# A nanobody against a helical face of a GntR family regulator

A helical surface that mixes hydrocarbon with charge poses two problems at once. A binder has to cover the nonpolar side chains while leaving neighbouring glutamates and arginines with either water or a hydrogen-bonding partner. Here that surface belonged to a GntR family transcriptional regulator from Alphaproteobacteria.

Target sequence: MERNGTSSRESTGQRIESALRDDIAAGQLEPGERLDETKLAERFAVSRTPVREALSRLTAQGVLVAGEKRGVRVAQYSREELAQMFEAMQEIESICARLANQRLTLLARAEIEAAQESCKAAAAANDRLAYIHANEALHMSIYRATDNPYIRDLASDFRRKTGPFRAKKLETKADLDASVLSHEELLAKIFSGDSQVAVDGMRKHMTESFMRVLAVNN

Starting nanobody: QLQLVESGGGLVQAGGSMRLSCAASGTIRNYIMGWHRQAPGKQRELVARILLGMTEYDDSVKGRFTISRDNTKNTVYLQMNSLKVEDTAVYYCAAINLNDLTDEGPYSYWGQGTQVTVSS

Predicted complex (target, then binder):
Amino acid sequence: MERNGTSSRESTGQRIESALRDDIAAGQLEPGERLDETKLAERFAVSRTPVREALSRLTAQGVLVAGEKRGVRVAQYSREELAQMFEAMQEIESICARLANQRLTLLARAEIEAAQESCKAAAAANDRLAYIHANEALHMSIYRATDNPYIRDLASDFRRKTGPFRAKKLETKADLDASVLSHEELLAKIFSGDSQVAVDGMRKHMTESFMRVLAVNN
Amino acid sequence: QLQLVESGGGLVQAGGSMRLSCAASGTIRNYIMGWHRQAPGKQRELVARILLGMTEYDDSVKGRFTISRDNTKNTVYLQMNSLKVEDTAVYYCAAINLNDLTDEGPYSYWGQGTQVTVSS
């Protein structure tokens, strides 16, 4: 079996973590659902130790929450809590749009454009999980373009917490295509010569997305 | 039970501005608040809605209308600029508690409406 040199550095825990994120995004793990270490160890054909480590990392990221004395659950938020989290995201992402506009380098723009091409390719293939990954990469590239690791990390942390709920609005081909169009409109504003246009574009993008999320998350 | 009372409607010349108010009988913090309108012979349509500081607008009013809220007065506003004759309608304030929101559920509370007439 051929080993991928530099790409073979993914740990067992990282593989488990990634698979669980995909399960949540796909709806195979629901908000509030308990996770069973024994069943996960069996599924991944590993001991409980790397499972426990992956669950701990997901808990630290806010994707999972500690249960009372019975392990961990997929994070679950009331609509009120989710609304407040998304309002905070809108402010943070608006700051990211302003700074990315003001500090945009040719390299940062190329990274953002490459991530958008991945979104377009995934939507064209009607590949929902690939689209969710590409969409997250697009937003992360905007955060990197702020050229401030503390702002990037703040935005990333909040985005991870709401990821499962935002993924629910991306169910159909039409949803994916609409998301691509919304990204094209947003990026035109971020690449403009006016940072207030970039701010306004991000606020509009986030509000439209969030109202959809509330409608689909009961 | 939340009660909603609209005010501020009336007659205005095309190109003019007008501000509608919707006073609520209780706290609106956890409500989606909205403005709908119904022109004679037409179906009621969403104009704008707001939750916390997040807003959504019908395409026909984007850039001209602004929805806002004042939680200390439990009041929602609709600032209408660059008014057109096509904006003539009865404007209704509507509300739904976040905890009551469903794909099937309409707004739970409605005001009595306020007439806006835009003359050419």

All structures and outcomes below came from prediction, and no affinity was measured. Each step applied substitutions to the working design, the best variant up to that point, and was judged against it. Residues are numbered sequentially along each chain, without an antibody numbering scheme.

## The binding loops along target Arg79 to Glu87

Step 1 combined N30Q, L51I and G53Q, and computed binding went down. Binder Asn30, in the CDR1 loop, had hydrogen-bonded to target Glu80. In CDR2, Leu51 had rested on target Ala83, and the Gly53 backbone had bonded to target Glu87. The variant could not be placed reliably, so its contacts were unknown.

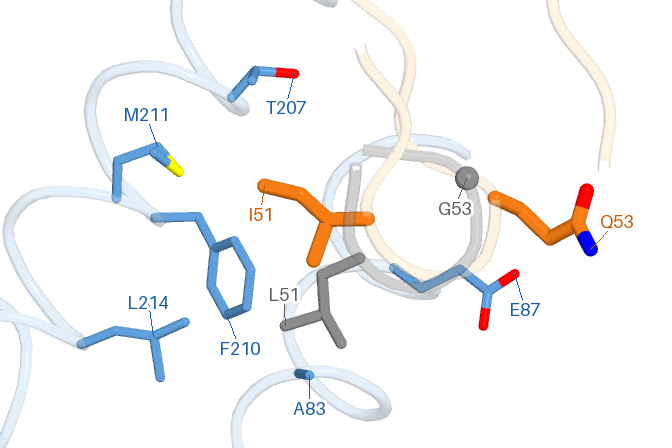
L51I and G53Q near target Ala83, Glu87 and Phe210, with old side chains in gray, new ones in orange and target residues in blue. Dashes in these pictures mark polar contacts in a single prediction; the text follows the consensus of the predictions, so the two can differ.

In step 2, L52H, E56I and N99K were predicted to destabilize the complex. Binder Leu52 had lain across target Ala83, Gln84 and Glu87, and binder Asn99 had hydrogen-bonded to target Glu80, while binder Glu56 made only glancing contact. No dependable pose emerged. Histidine may have been too polar and rigid to replace the leucine.

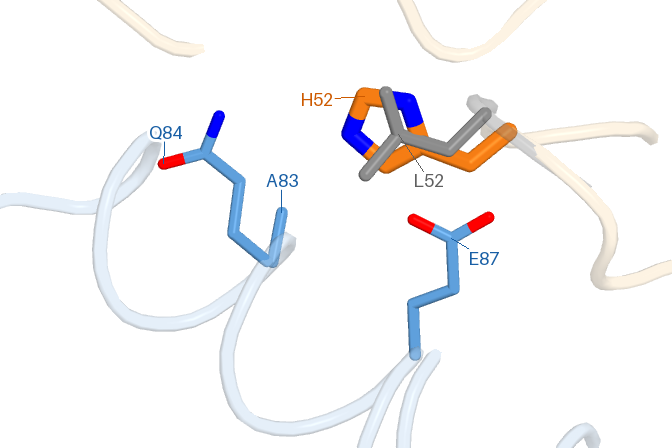
L52H beside target Ala83, Gln84 and Glu87.

Step 3 paired L98N with L101W in CDR3 and lowered computed binding. Both leucines had made backbone hydrogen bonds to target Arg79, with the first packed against target Arg79 and Glu80 and the second against target Leu214. The new arrangement was uncertain, but lost hydrocarbon at one position or added bulk at the other could have unseated the loop.

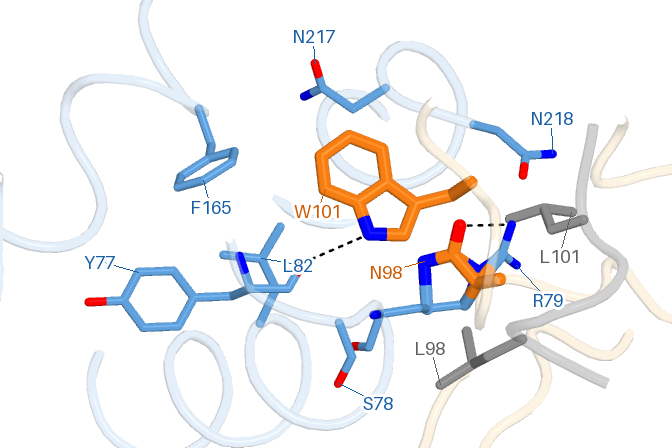
L98N and L101W with target Arg79, Leu82, Phe165 and Asn218.

With T55N and L101F in step 4, computed binding rose sharply, and the variant became the working design. Binder residue 55 only brushed target Thr207 in either form. Binder Phe101 kept the backbone bond to target Arg79 and the contact with target Leu214, while binder Leu51 gained packing against target Phe210. A phenyl ring plausibly covered this nonpolar patch better, although neither substitution was tested alone.

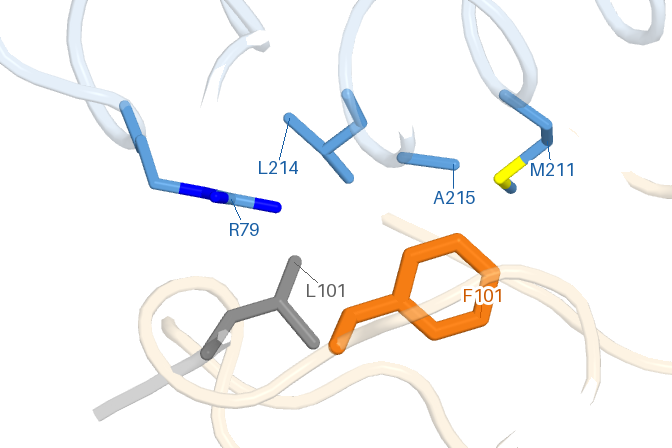
L101F among target Arg79, Met211, Leu214 and Ala215.

## CDR2 and its neighbours around target Ala83 and Glu87

Step 5 introduced R29Y, G53Y and M54Y, which were predicted to destabilize the complex greatly. Binder Arg29 had lacked a steady partner, but binder Met54 had nestled among target Ala83, Phe86, Glu87 and Phe210. No reliable pose was found. Adjacent tyrosines may have crowded a space suited to glycine and flexible methionine.

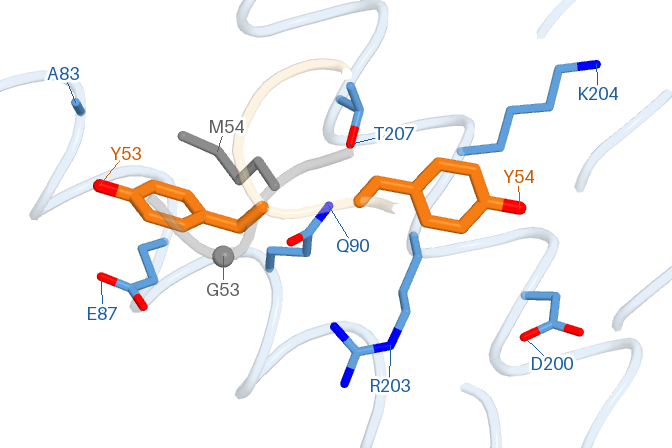
M54Y and G53Y near target Ala83, Glu87, Gln90 and Thr207.

G53F and N99W, in step 6, sent computed binding steeply down. In the working design, binder Asn99 only grazed target Arg79, whereas binder Gly53 held its backbone against target Glu87. Such a close approach probably left little room for a ring, though the variant gave no trustworthy structure to confirm this.

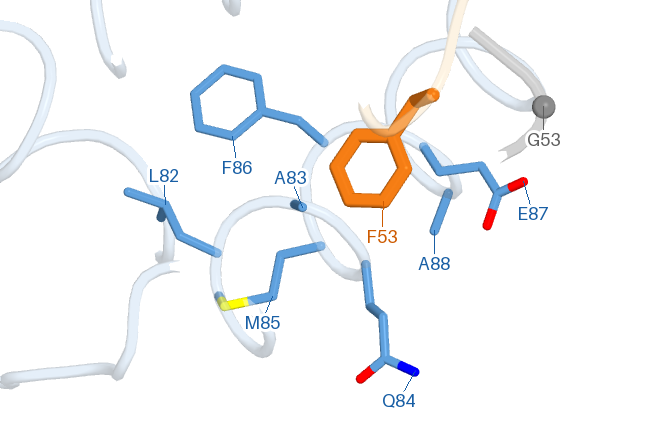
G53F laid onto the earlier design's pose, beside target Ala83, Gln84 and Glu87.

Step 7 tried L51F with N99L, and computed binding fell heavily. Binder Leu51 had packed against target Phe210, and binder Asn99 had lightly touched target Arg79. Their replacements could not be located with confidence. Both were nonpolar, suggesting that hydrophobic character was not enough without a suitable shape and setting.

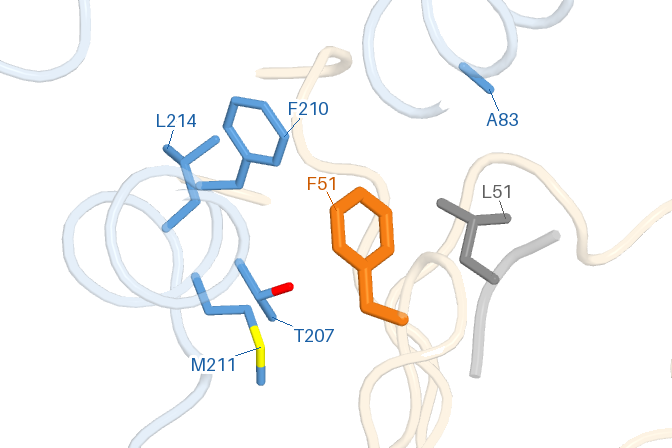
L51F near target Ala83, Phe210, Met211 and Leu214.

The substitutions of step 8, L52S and M54I, were predicted to be strongly destabilizing. The original pair had together covered target Ala83, Gln84, Phe86, Glu87 and Phe210. Serine offers much less packing surface than leucine, and branched isoleucine lacks methionine's reach. Either might have loosened the fit, but the new geometry remained unresolved.

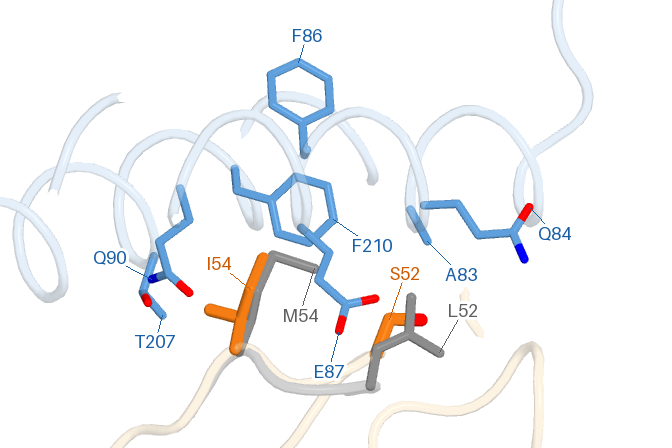
M54I and L52S with target Ala83, Gln84, Phe86, Glu87 and Phe210.

Step 9 brought together R49V, L98Y and N99V, with a large drop in computed binding. Binder Arg49 and Asn99 had only skimmed target Met211 and Arg79, respectively. Binder Leu98 had supplied both packing and a backbone bond at target Arg79, making its replacement the likeliest cause, although no credible pose was available to check.

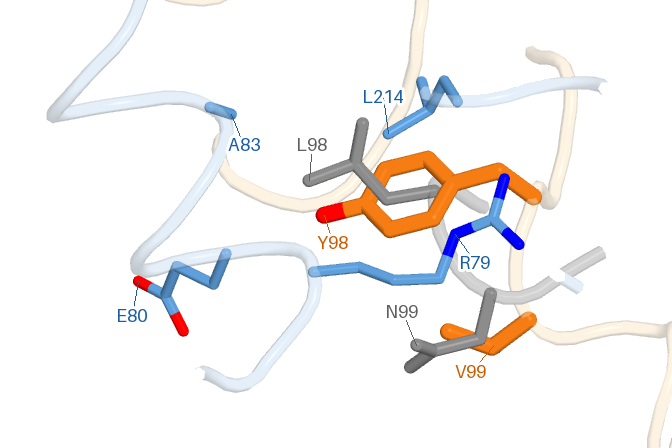
L98Y and N99V laid onto the earlier design's pose, near target Arg79, Glu80 and Leu214.

In step 10, G53S and N55T were predicted to stabilize the complex, and both were carried forward. Binder Ser53 retained the backbone hydrogen bond to target Glu87 and added one from its side chain. A small hydroxyl can reach a nearby carboxylate with little crowding, which may explain the gain. The restored binder Thr55 still made only marginal contact with target Thr207.

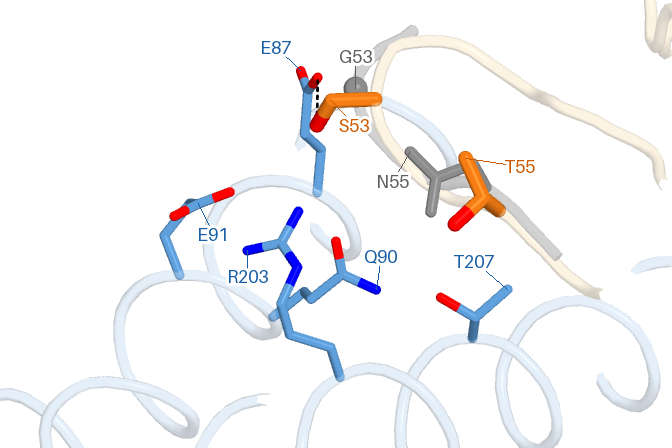
G53S and N55T near target Glu87, Gln90 and Thr207.

## The flanks and centre of the interface

Step 11 made T102D and D103E, leaving computed binding essentially unchanged, and the pair was not adopted. Binder Thr102 had brushed target Ala215 and Asn218, whereas aspartate found no steady partner. At binder position 103, packing against target Ala215 faded to a light touch. These peripheral contacts apparently counted for little in this setting.

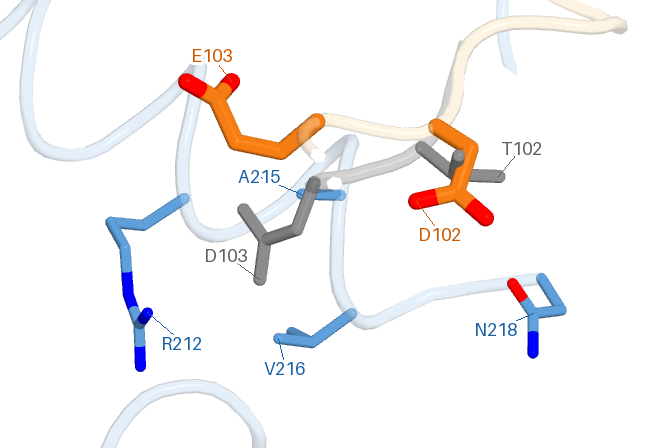
D103E and T102D beside target Ala215, Val216 and Asn218.

After N30V, I32M and L51F in step 12, computed binding was far lower. The original residues had packed against target Glu80, Met211 and Phe210, respectively, and the variant had no well-defined pose. L51F had now appeared in two large losses, hinting that a ring fitted poorly there, though other substitutions accompanied it each time.

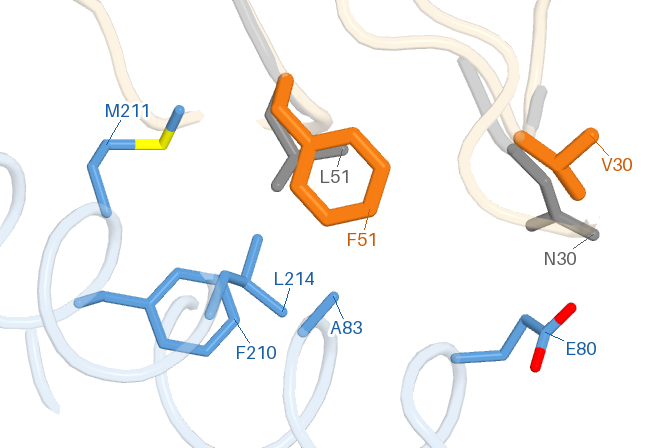
L51F and N30V laid onto the earlier design's pose, with target Glu80, Phe210 and Met211.

Step 13 combined S53G with D103K and was predicted to destabilize the complex. Glycine kept the backbone bond to target Glu87 but gave up the side-chain bond, and binder Glu56 lost its packing against target Thr207. Binder Lys103 still lay against target Ala215. The result fitted a useful role for the serine hydroxyl, although the charge reversal could also have contributed.

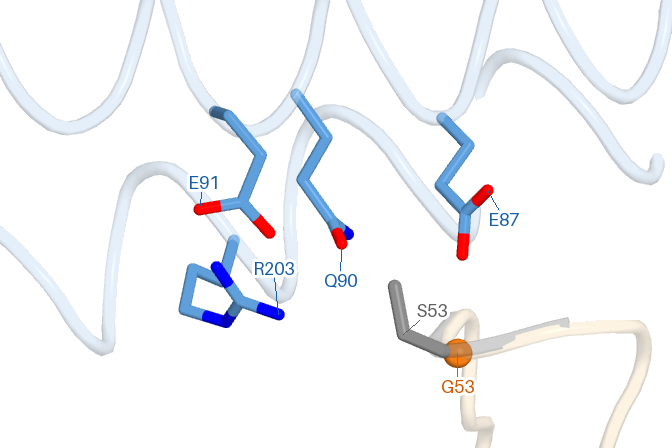
S53G near target Glu87, Gln90, Glu91 and Arg203.

L52H and L98H followed in step 14, and computed binding dropped steeply. Binder Leu52 had covered target Ala83, Gln84 and Glu87, while binder Leu98 had bridged target Arg79, Glu80 and Leu214. The histidines could not be placed reliably. Even charged side chains have hydrocarbon stems, which leucine probably matched better than a polar ring did.

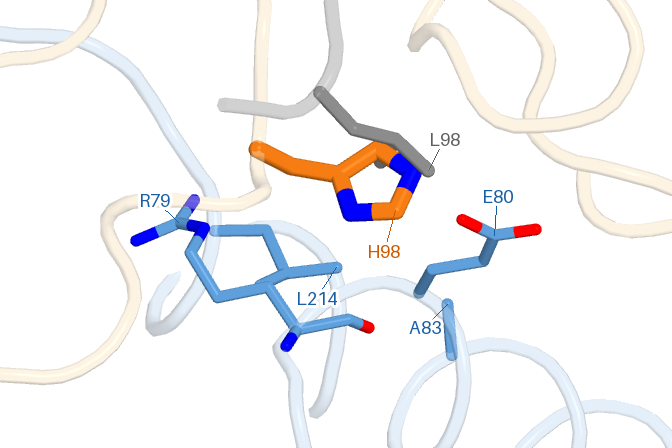
L98H among target Arg79, Glu80, Ala83 and Leu214.

Step 15, N30F with N99T, left computed binding about level, so the working design stood. Binder Phe30 kept contact with target Glu80 and reached target Gln84, while binder Thr99 replaced a hydrogen bond to that glutamate with packing. Binder Leu51 and Met54 lost packing against target Phe210 and Thr207, respectively, and binder Leu98 lost its backbone bond to target Arg79. Gains and losses may have cancelled.

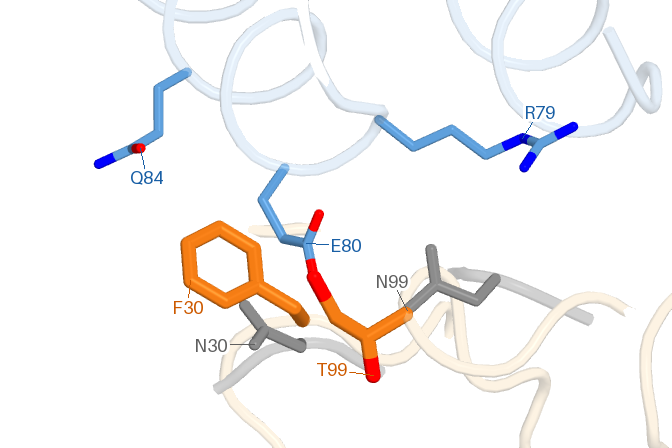
N30F and N99T beside target Arg79, Glu80 and Gln84.

## Along the target's C-terminal helix

In step 16, T102D, D103E and P106E raised computed binding, and all three entered the working design. Binder Asp102 now packed against target Asn218, and binder Glu103 against target Ala215 and Val216, although binder Leu51 lost contact with target Phe210. Only P106E distinguished this variant from step 11, yet neither proline nor glutamate there touched the target steadily. Its effect was presumably indirect, perhaps through loop shape or charge.

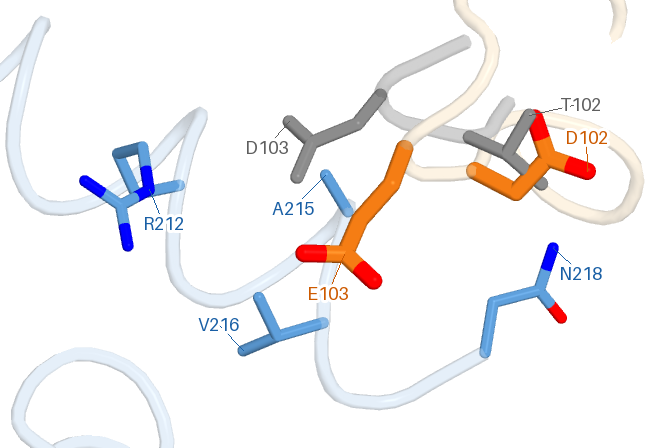
D103E and T102D with target Arg212, Ala215, Val216 and Asn218.

Step 17 introduced I32T, D100E and E103Y, and computed binding went down. Binder Thr32 scarcely reached target Met211, where isoleucine had packed, and binder residue 100 traded a faint contact with target Asn218 for one with Arg79. Binder Tyr103 lay against target Met211 and Arg212 instead of Ala215 and Val216. Binder Leu98 and Phe101 both lost target Leu214, and Phe101 lost its backbone bond to target Asn218, suggesting that CDR3 had shifted.

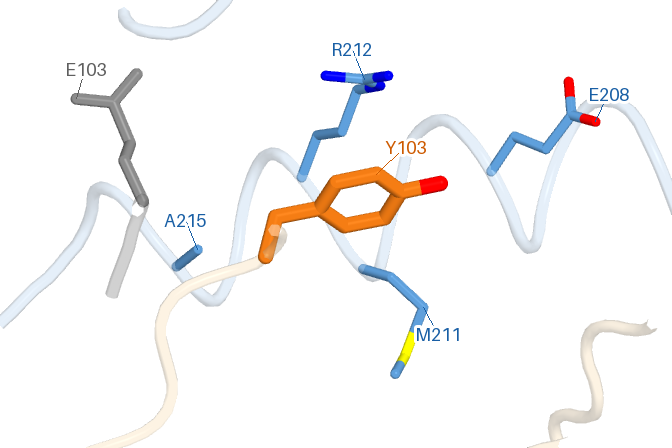
E103Y with the old binder laid onto the new pose, near target Met211, Arg212 and Ala215.

N30R, E56V and F101Y, in step 18, were predicted to destabilize the complex severely. Binder Arg30 formed a salt bridge with target Glu80, but binder Asn99 lost its hydrogen bond there. Binder Val56 removed a like-charge approach to target Glu208 while giving up packing against target Thr207 and Glu208. Binder Tyr101 kept the ring's packing but lost the backbone bond to target Asn218. Better charge pairing apparently could not repay these losses.

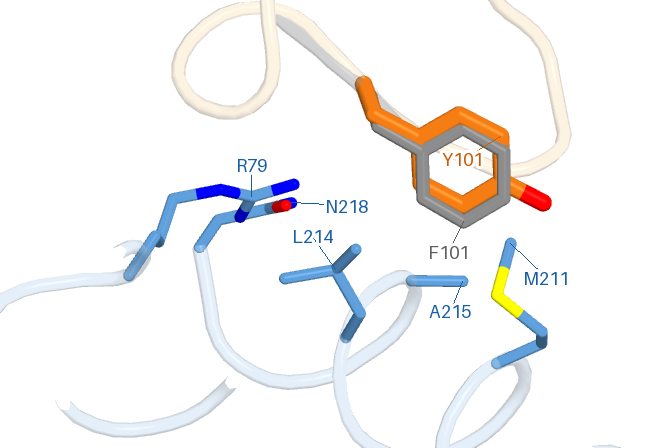
F101Y among target Arg79, Met211, Leu214, Ala215 and Asn218.

## The interface as a whole

The best design overall came from step 16 and differed from the start by G53S, L101F, T102D, D103E and P106E. Its computed binding was far higher than the starting nanobody's, and its interface was predicted with confidence.

Final nanobody: QLQLVESGGGLVQAGGSMRLSCAASGTIRNYIMGWHRQAPGKQRELVARILLSMTEYDDSVKGRFTISRDNTKNTVYLQMNSLKVEDTAVYYCAAINLNDFDEEGEYSYWGQGTQVTVSS

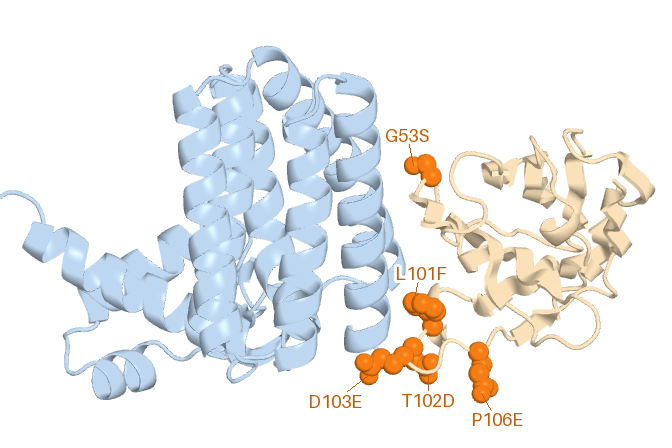
The whole final complex, with the target in pale blue, the binder in pale orange and side chains that differ from the start as orange spheres.

In CDR2, the predictions favored aliphatic packing beside a small hydrogen-bond donor. Binder Leu52 and Met54 covered the target helix from Ala83 to Glu87, and binder Ser53 engaged that glutamate through both backbone and hydroxyl. Binder Ile32, Arg49 and Leu51 gathered around target Met211.

In CDR3, they favored Leu98 and Phe101, whose backbones bonded to target Arg79 while both packed against target Leu214. An acidic set at binder positions 102, 103 and 106 was preferred in combination. Binder positions 30 and 99, facing target Glu80, accepted either two asparagines or phenylalanine with threonine.

The predictions disfavored variants with large residues at binder position 53, phenylalanine at 51, polar replacements for the leucines at 52 and 98, or a replacement for Met54. Because substitutions came in groups, these cautions remained inferences. Like charges persisted between binder Glu56 and target Glu208, and between binder Lys62 and target Lys204, so the modelled site seemed to ask more for close packing and intact hydrogen bonds than for perfect charge matching.